Scientist: How does an antibody grip a patch that mixes aromatic and aliphatic side chains with charged ones, spread over helices and loops? The target is 2-amino-4-hydroxy-6-hydroxymethyldihydropteridine pyrophosphokinase from Bacteroidales.

Target sequence: MRVDLPDTMCIVGVGSNSPDRAVRVAEAIGWLGRTFYPALFSPVYSTPEWSGRFPEYLNAVAAVGVAPYVGFDEVNASLKLYERRCGRVPSDKTTGIVPVDLDIVVWRGEVCRETEFQRPYFSEGYNMVVKQLVSMKK

Starting Fv: VH: EVQLQQSGAELVKPGASVKLSCKASGYTFTDGVMHWVKQRPGQGLEWIGLIKPNNGETYYNEKFKTRATLTVDKSSSTAYMQLSSLTSEDSAVYYCARASFVIFPGLMDVWGTGTTVTVSS VL: QIVLTQSPALMAASPGEKVTITCSVSSSSVSSALHWYQQKSETSPKPWIYGTSRLVSGVPIRFSGSGSGTSYSLTISSLEAEDAATYYCQQYYDTTFTFGGGTKLEIK

In silico complex, binder last:
């Protein structure tokens, strides 16, 4: 499935339901902005945890630019490395607590996580980021 | 500490070829790209091309693509540039420079020590 | 093909003066931000400013970068003797990388 975005841009979903989720999401946004260019962000917003038994998520959506010579696997590996650096709290192994998730949902106009793309926790932020990209044209 | 150590100075005749080396240390060699840059004495920087060590993919400046060949040896973490059909215009310092996939696209964040090539008739 | 034109090619200034170096891009490419490198005599270039305005770690805060579209600048708010160097801008478009011609900054 394709979307109408610049082919230099990729969309990353950001989420956390840990006790320190506000800090986790803010730090992830900061890291994405220092790592990628351009980098545009939705506001941070809350969504319910799907089971109702764990803390709500804080979410954001980022639109990030990648160079043409950089592949999906190279960006995904960088996101996974960041998650590991953030995700080694003891409680996250068995508790359903997510320290931080960074997932590529759209890769250069191609939706690569179709189920997530349609979820409210992603689509809310995605629509806001798309608005920002359109308004940058003047 | 990330380092790029380049091979020693070369003195070559016009029409010959030269193969320069750039040995990387202090990081995972396949986690980025390697650029090659030319600088003639008293002149500016000129981009030659880049190679992705993870898969061998190359991109060249049109000026160099018929004469320059970029390769890597992953087992030794070494990048190579071969330049053929040398003329006096090729007398220069040649740098290798790394760009990381996780740092701003297109930033050459670590530079090698440079190799001086002198082409004399 | 992107062409980066730096101005001036050569300048001299006294310690304490404000210095501005410009980099003009031949086309308003949207593919990347502009980077700056410092090169001193007989040494390799060093990254200095990246993403138009971000200082590389260790770069003095008297340096700043700005610009957008086809016009970019590097500014030194109060020149120090150690700032004597050649400064290069750099950008890429698609998979092609281009440097400016350089600005050699000397101390009076």
């Amino acid at each position: 499935m394709r979307v109408d975005l610049p082919d230099t841009m990729c969309i990353v979903g950001v989420g956390s339901n840990s006790p320190d989720r506000a800090v986790r999401v803010a730090e992830a946004i900061g890291w994405l902005g220092r790592t990628f260019y351009p980098a545009l962000f939705s506001p941070v917003y809350s969504t319910p945890e799907w089971s109702g038994r764990f803390p709500e998520y804080l979410n954001a959506v980022a639109a990030v630019g990648v160079a043409p010579y950089v592949g999906f696997d190279e960006v995904n590996a960088s996101l996974k490395l960041y998650e590991r650096r953030c995700g080694r709290v003891p409680s996250d192994k068995t508790t359903g607590i997510v320290p931080v998730d960074l997932d590529i949902v759209v890769w250069r106009g191609e939706v690569c996580r179709e189920t997530e793309f349609q979820r409210p926790y992603f689509s809310e932020g995605y629509n806001m980021v798309v608005k920002q990209l359109v308004s940058m044209k003047k | 500490e990330v380092q790029l150590q380049q091979s020693g100075a070369e003195l070559v005749k016009p029409g010959a070829s030269v193969k320069l080396s750039c040995k990387a240390s202090g990081y995972t060699f396949t986690d980025g790209v390697m650029h090659w840059v030319k600088q003639r004495p008293g002149q500016g920087l000129e981009w030659i091309g880049l190679i992705k060590p993870n898969n061998g993919e190359t991109y060249y400046n049109e000026k160099f693509k018929t004469r320059a060949t970029l390769t890597v040896d992953k087992s030794s973490s070494t990048a190579y540039m071969q330049l053929s059909s040398l003329t006096s215009e090729d007398s220069a310092v040649y740098y290798c420079a790394r760009a990381s996939f996780v740092i701003f696209p297109g930033l050459m964040d670590v530079w090698g020590t440079g190799t001086t090539v002198t082409v004399s008739s | 093909q992107i062409v980066l034109t730096q101005s001036p090619a050569l300048m001299a200034a006294s310690p304490g003066e404000k210095v501005t170096i410009t980099c003009s891009v031949s086309s308003s490419s949207v593919s990347s931000a502009l980077h700056w490198y410092q090169q001193k005599s007989e040494t390799s270039p060093k990254p200095w400013i990246y993403g138009t305005s971000r200082l590389v770690s260790g770069v003095p805060i008297r340096f700043s970068g700005s610009g957008s579209g086809t016009s970019y600048s590097l500014t030194i708010s109060s020149l120090e003797a150690e700032d004597a160097a050649t400064y290069y801008c750099q950008q890429y478009y698609d998979t092609t990388f281009t440097f400016g011609g350089g600005t050699k900054l000397e101390i009076k």

Colleague: Every structure and effect here is computed, and none has experimental confirmation. Numbering is sequential along each chain. HC and LC mark the antibody's heavy and light chains, and unmarked residues are the target's.

At the start, the target's loop residue Y69 sits among HC V33, L50, K52 and Y59 and LC F97. Helical E74 forms a salt bridge with HC K52 and a hydrogen bond with HC N54. CDR-H3 reaches across to R34, T35 and Y37.

Scientist: Would HC F104->M with LC R54->I be a gain or a loss for binding?

Colleague: A predicted loss. In CDR-H3, HC F104 rests against R34 and Y37, whereas methionine makes only a backbone hydrogen bond with T35. In CDR-L2, isoleucine cannot replace the hydrogen bond from LC R54 to the G33 backbone. Either change could be responsible.

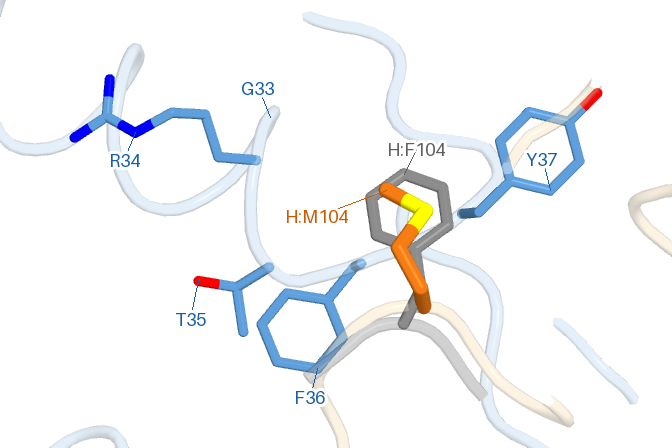
HC F104->M near target R34, T35 and Y37, with the old side chain gray, the new one orange and target residues blue. Each close-up shows one of several predicted models, with close polar atoms joined by dashes; the text counts only contacts that most of the models share.

Scientist: What is the expected affinity change for HC V102->A with LC Y50->F?

Colleague: A decrease. HC V102 lies against T35 and S78, and the smaller alanine trades that packing for a backbone hydrogen bond to T35. The framework mutation removes a faint contact with R34, which HC F104 also stops touching. Reduced packing is a plausible cause.

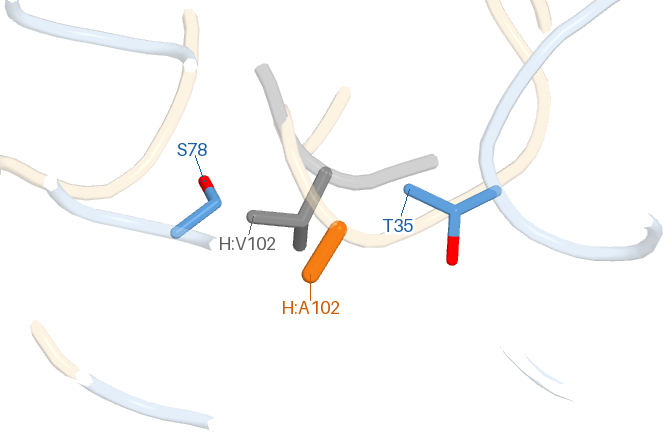
HC V102->A with target T35 and S78.

Scientist: Does binding rise after HC K52->P with HC F104->Y?

Colleague: No, it is predicted to fall sharply, with no reliable pose. HC K52, in CDR-H2, lies along Y69, hydrogen-bonds to its backbone and pairs with E74. Proline has neither the charge nor the hydrogen-bond donor for this, but the hydroxyl added at HC 104 may share the blame.

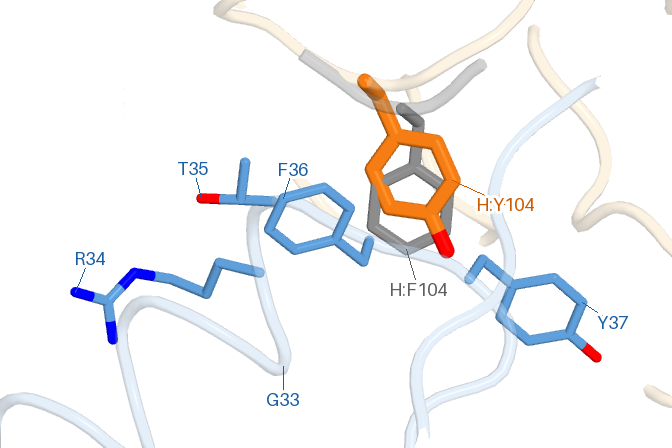
HC F104->Y near target R34, T35 and Y37.

Scientist: Should HC F101->R bind worse than the running best?

Colleague: Yes, far worse in the prediction. This CDR-H3 ring covers V70 and part of E74. Arginine might seem a natural partner for the glutamate, but the site probably prefers a nonpolar surface. The mutant's placement is too uncertain to confirm that.

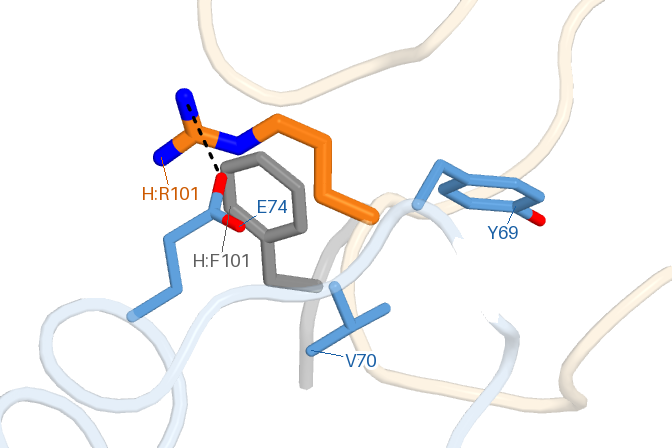
HC F101->R with target Y69, V70 and E74.

Scientist: If the running best acquires HC L50->W and HC V102->I, which way does binding move?

Colleague: Downward, by the prediction. Both mutations enlarge residues already in contact, HC L50 with Y69 and HC V102 with T35 and S78. Crowding is conceivable, but there is no trustworthy pose to show it.

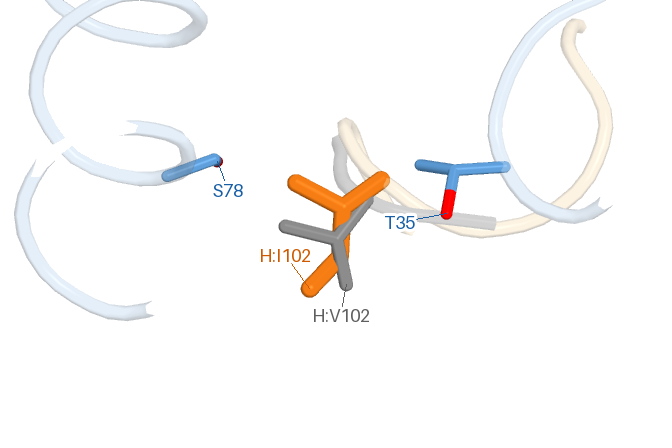
HC V102->I with target T35 and S78.

Scientist: Is HC V102->T with HC F104->H a gain or a loss?

Colleague: A computed loss, and the pose is uncertain. Both mutations roughly keep the shape while adding polarity, where valine meets T35 and S78 and phenylalanine meets R34 and Y37. Burying polar atoms without partners could be the cost.

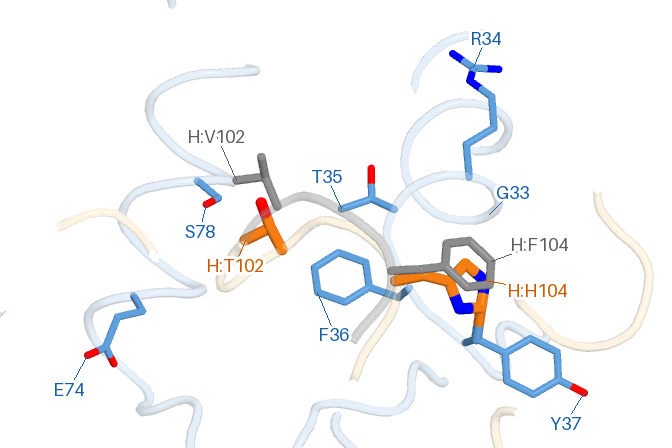
HC F104->H and HC V102->T near target R34, T35, Y37 and S78.

Scientist: What affinity change is expected from HC A99->E with LC R54->M?

Colleague: An increase, so this pair becomes the running best. HC A99, at the base of CDR-H3, has no lasting contact with the target. Glutamate is long enough to lie against Y69 and hydrogen-bond to it, while the HC G106 backbone gives up its own bond to Y69. LC M54 loses the bond to G33. A carboxylate suits a tyrosine hydroxyl and may explain the gain, though the two mutations are not separated.

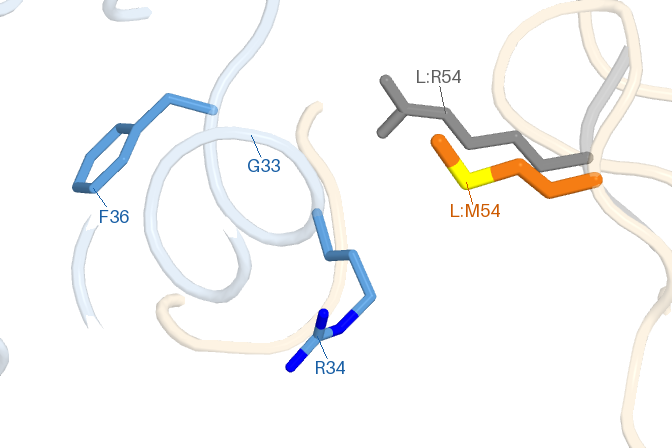
LC R54->M with target G33, R34 and F36.

Scientist: Does binding rise after HC I103->L?

Colleague: No, predicted binding stays about flat, and the mutation is not kept. Both isomers only graze R34 and T35 from CDR-H3, so moving a branch probably changes little.

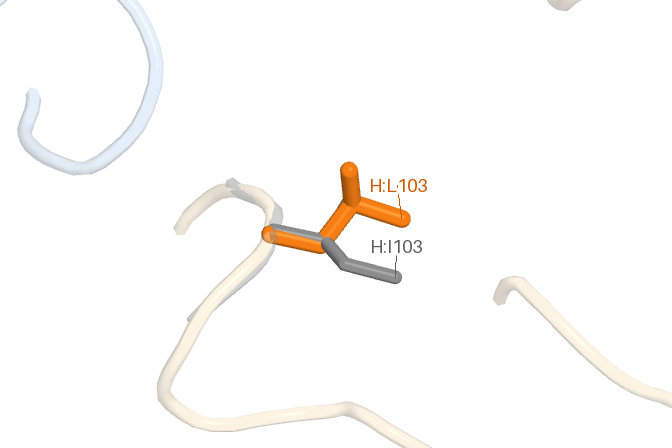
HC I103->L, with no target residue close enough to be drawn.

Scientist: Should HC P105->E bind worse than the running best?

Colleague: Yes, it is modelled as much worse. In the running best, this CDR-H3 proline sits against F36 and Y37. Glutamate instead touches V66 and A67, hydrogen-bonds to the A67 backbone and forms a backbone bond with T35. Those additions apparently cannot pay for leaving the aromatic residues and placing a charge in nonpolar surroundings.

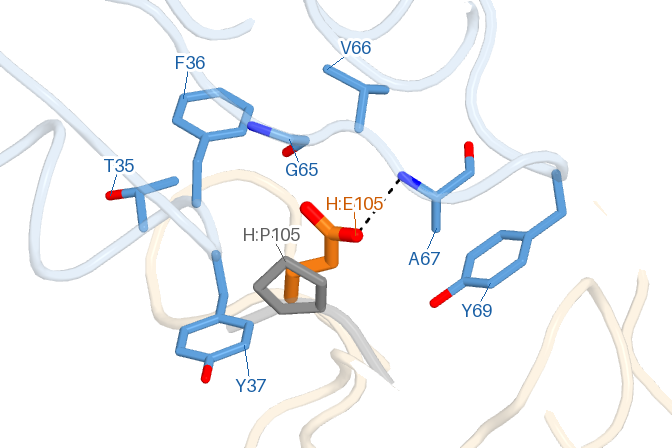
HC P105->E near target T35, F36, Y37, V66 and A67.

Scientist: Suppose the running best acquires HC G106->S. Which way does binding go?

Colleague: Down, in the prediction. Either residue just brushes Y69, but contacts shift nearby. HC F104 and HC P105 gain T35, and LC S32 gains Y37. Meanwhile HC V102 leaves S78, HC F104 leaves Y37 and LC T95 leaves P68. Glycine may allow a CDR-H3 shape that serine disturbs.

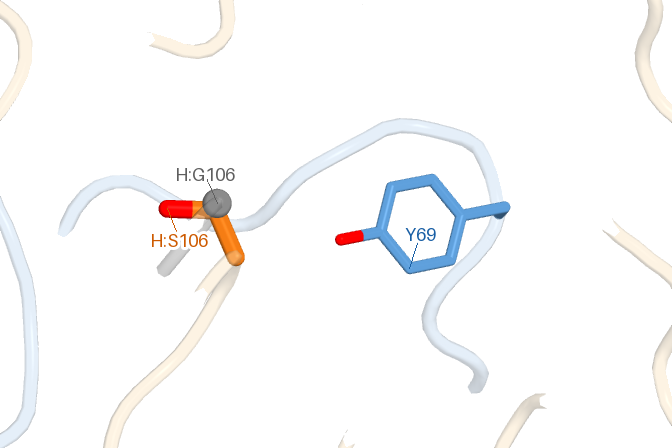
HC G106->S with target Y69.

Scientist: Would HC E99->Y with LC D94->S be a gain or a loss?

Colleague: A large predicted loss, without a dependable pose. Tyrosine replaces the carboxylate bonded to Y69 with a bulky ring that may not fit. LC D94, in CDR-L3, has only marginal contact with P68 and Y69, which points toward the HC mutation without proving it responsible.

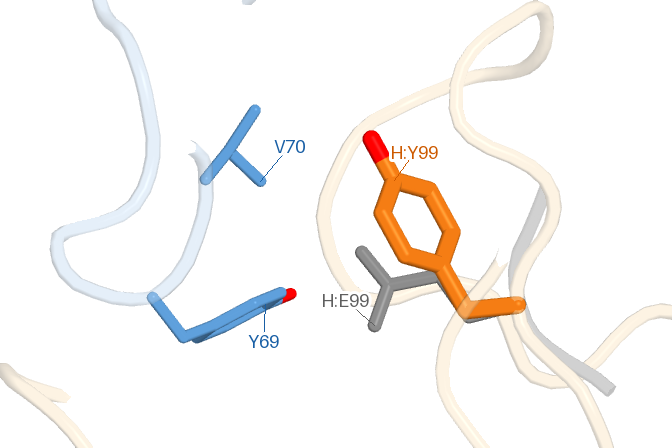
HC E99->Y with target Y69 and V70.

Scientist: What is the expected affinity change for HC I103->H with LC M54->R?

Colleague: An increase, and both carry forward. The restored LC R54 again hydrogen-bonds to the G33 backbone. HC H103 has no persistent contact, where isoleucine skims R34 and T35. HC F104 also lets go of R34, and LC T95 of P68. The regained bond is a possible explanation, but the contacts do not settle which mutation helps.

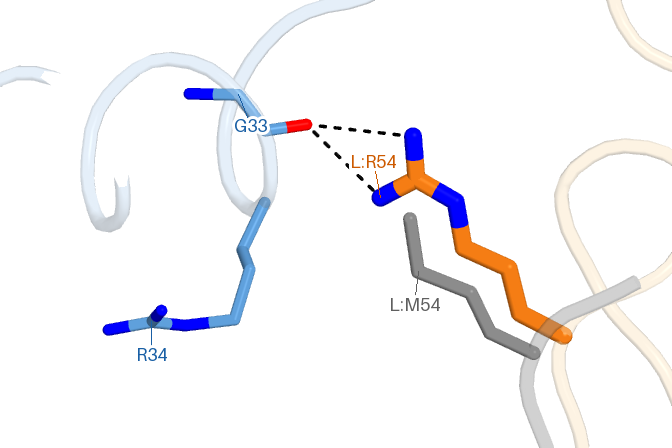
LC M54->R with target G33 and R34.

Scientist: Does binding rise after HC P105->M?

Colleague: Yes, it is predicted to rise, making this the running best. Methionine keeps proline's contacts with F36 and Y37 and extends to R34 and T35. HC H103 now meets T35, and HC F104 leaves Y37 to pack against T35 and form a backbone hydrogen bond with it. Glutamate also removes the proline ring yet fares poorly, so the long, nonpolar side chain probably matters.

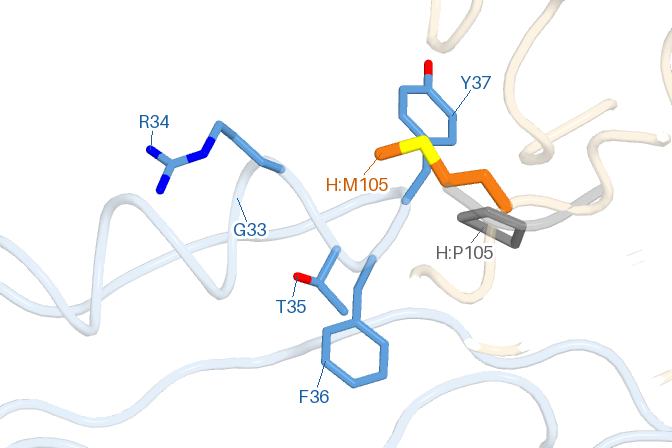
HC P105->M near target R34, T35, F36 and Y37.

Scientist: Should HC E57->Y with HC Y59->F bind worse than the running best?

Colleague: No, about the same in the prediction, so the running best stands. Both lie in CDR-H2. HC 57 goes from a glancing contact with Y69 to nothing stable, while phenylalanine at HC 59 still leans on Y69. That suggests the hydroxyl there is dispensable.

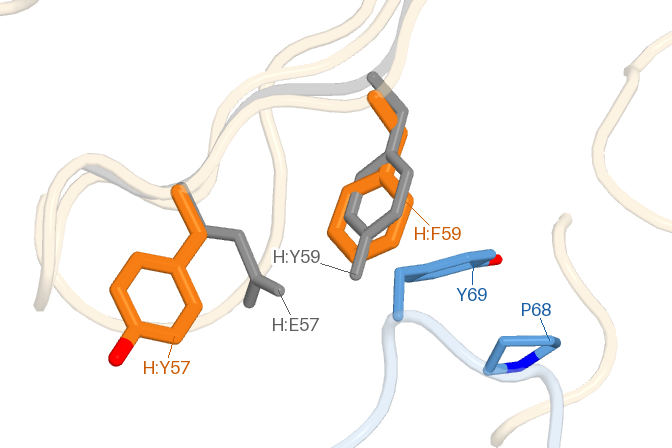
HC Y59->F and HC E57->Y with target P68 and Y69.

Scientist: If the running best acquires HC Y59->W and HC F104->H, where does binding move?

Colleague: Downward, as modelled. Tryptophan maintains the contact with Y69. By now HC F104 nestles among T35, F36, V70, E74, V75 and S78. Histidine keeps F36, V75 and the backbone bond to T35, and hydrogen-bonds to S78, but loses the remaining packing. HC F101 also parts from V70, and HC H103 from T35. The smaller, polar ring seems to fill this pocket less well, although tryptophan may contribute.

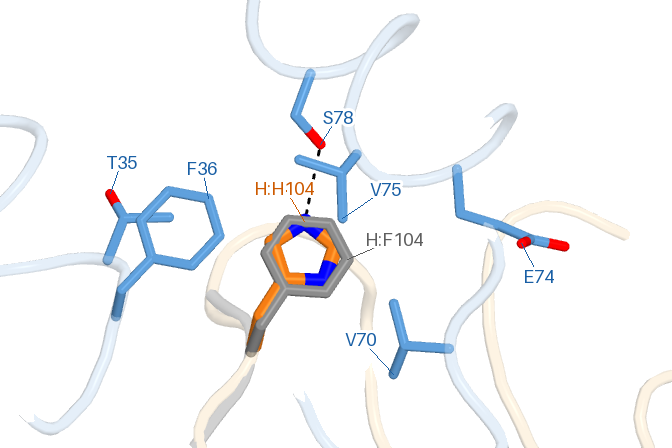
HC F104->H with target T35, F36, V70, E74, V75 and S78.

Scientist: Which design is best overall?

Colleague: The one with HC A99->E, HC I103->H and HC P105->M, and the starting LC. It is predicted to bind far better than the start, with a confidently modelled interface.

Its sequence: VH: EVQLQQSGAELVKPGASVKLSCKASGYTFTDGVMHWVKQRPGQGLEWIGLIKPNNGETYYNEKFKTRATLTVDKSSSTAYMQLSSLTSEDSAVYYCARESFVHFMGLMDVWGTGTTVTVSS VL: QIVLTQSPALMAASPGEKVTITCSVSSSSVSSALHWYQQKSETSPKPWIYGTSRLVSGVPIRFSGSGSGTSYSLTISSLEAEDAATYYCQQYYDTTFTFGGGTKLEIK

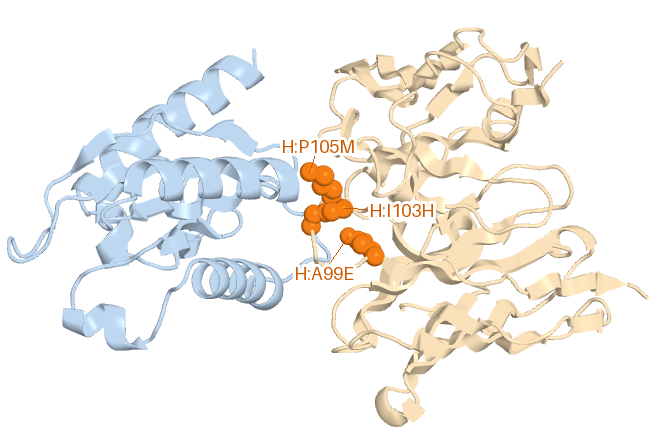
The whole final complex, with the target pale blue, the binder pale orange and side chains that differ from the start as orange spheres.

Scientist: What does this target want from a binder?

Colleague: The predictions favor enclosing Y69 with nonpolar and aromatic side chains at HC 33, 50 and 59 and LC 97, plus a hydrogen-bonding glutamate at HC 99. They favor keeping HC K52 and HC N54 for E74, and phenylalanines at HC 101 and 104 for the surface around V70. HC 105 suits a long, nonpolar side chain spanning R34 to Y37. The best design also keeps LC R54, though it ends up against the like-charged R34, so its own contribution is uncertain.

HC 57 and 103 look more tolerant. The predictions argue against arginine at HC 101, glutamate at HC 105 and serine at HC 106. Less certainly, because the mutations come in pairs, they discourage extra bulk at HC 50 and 99, proline at HC 52, and replacing HC V102 or HC F104.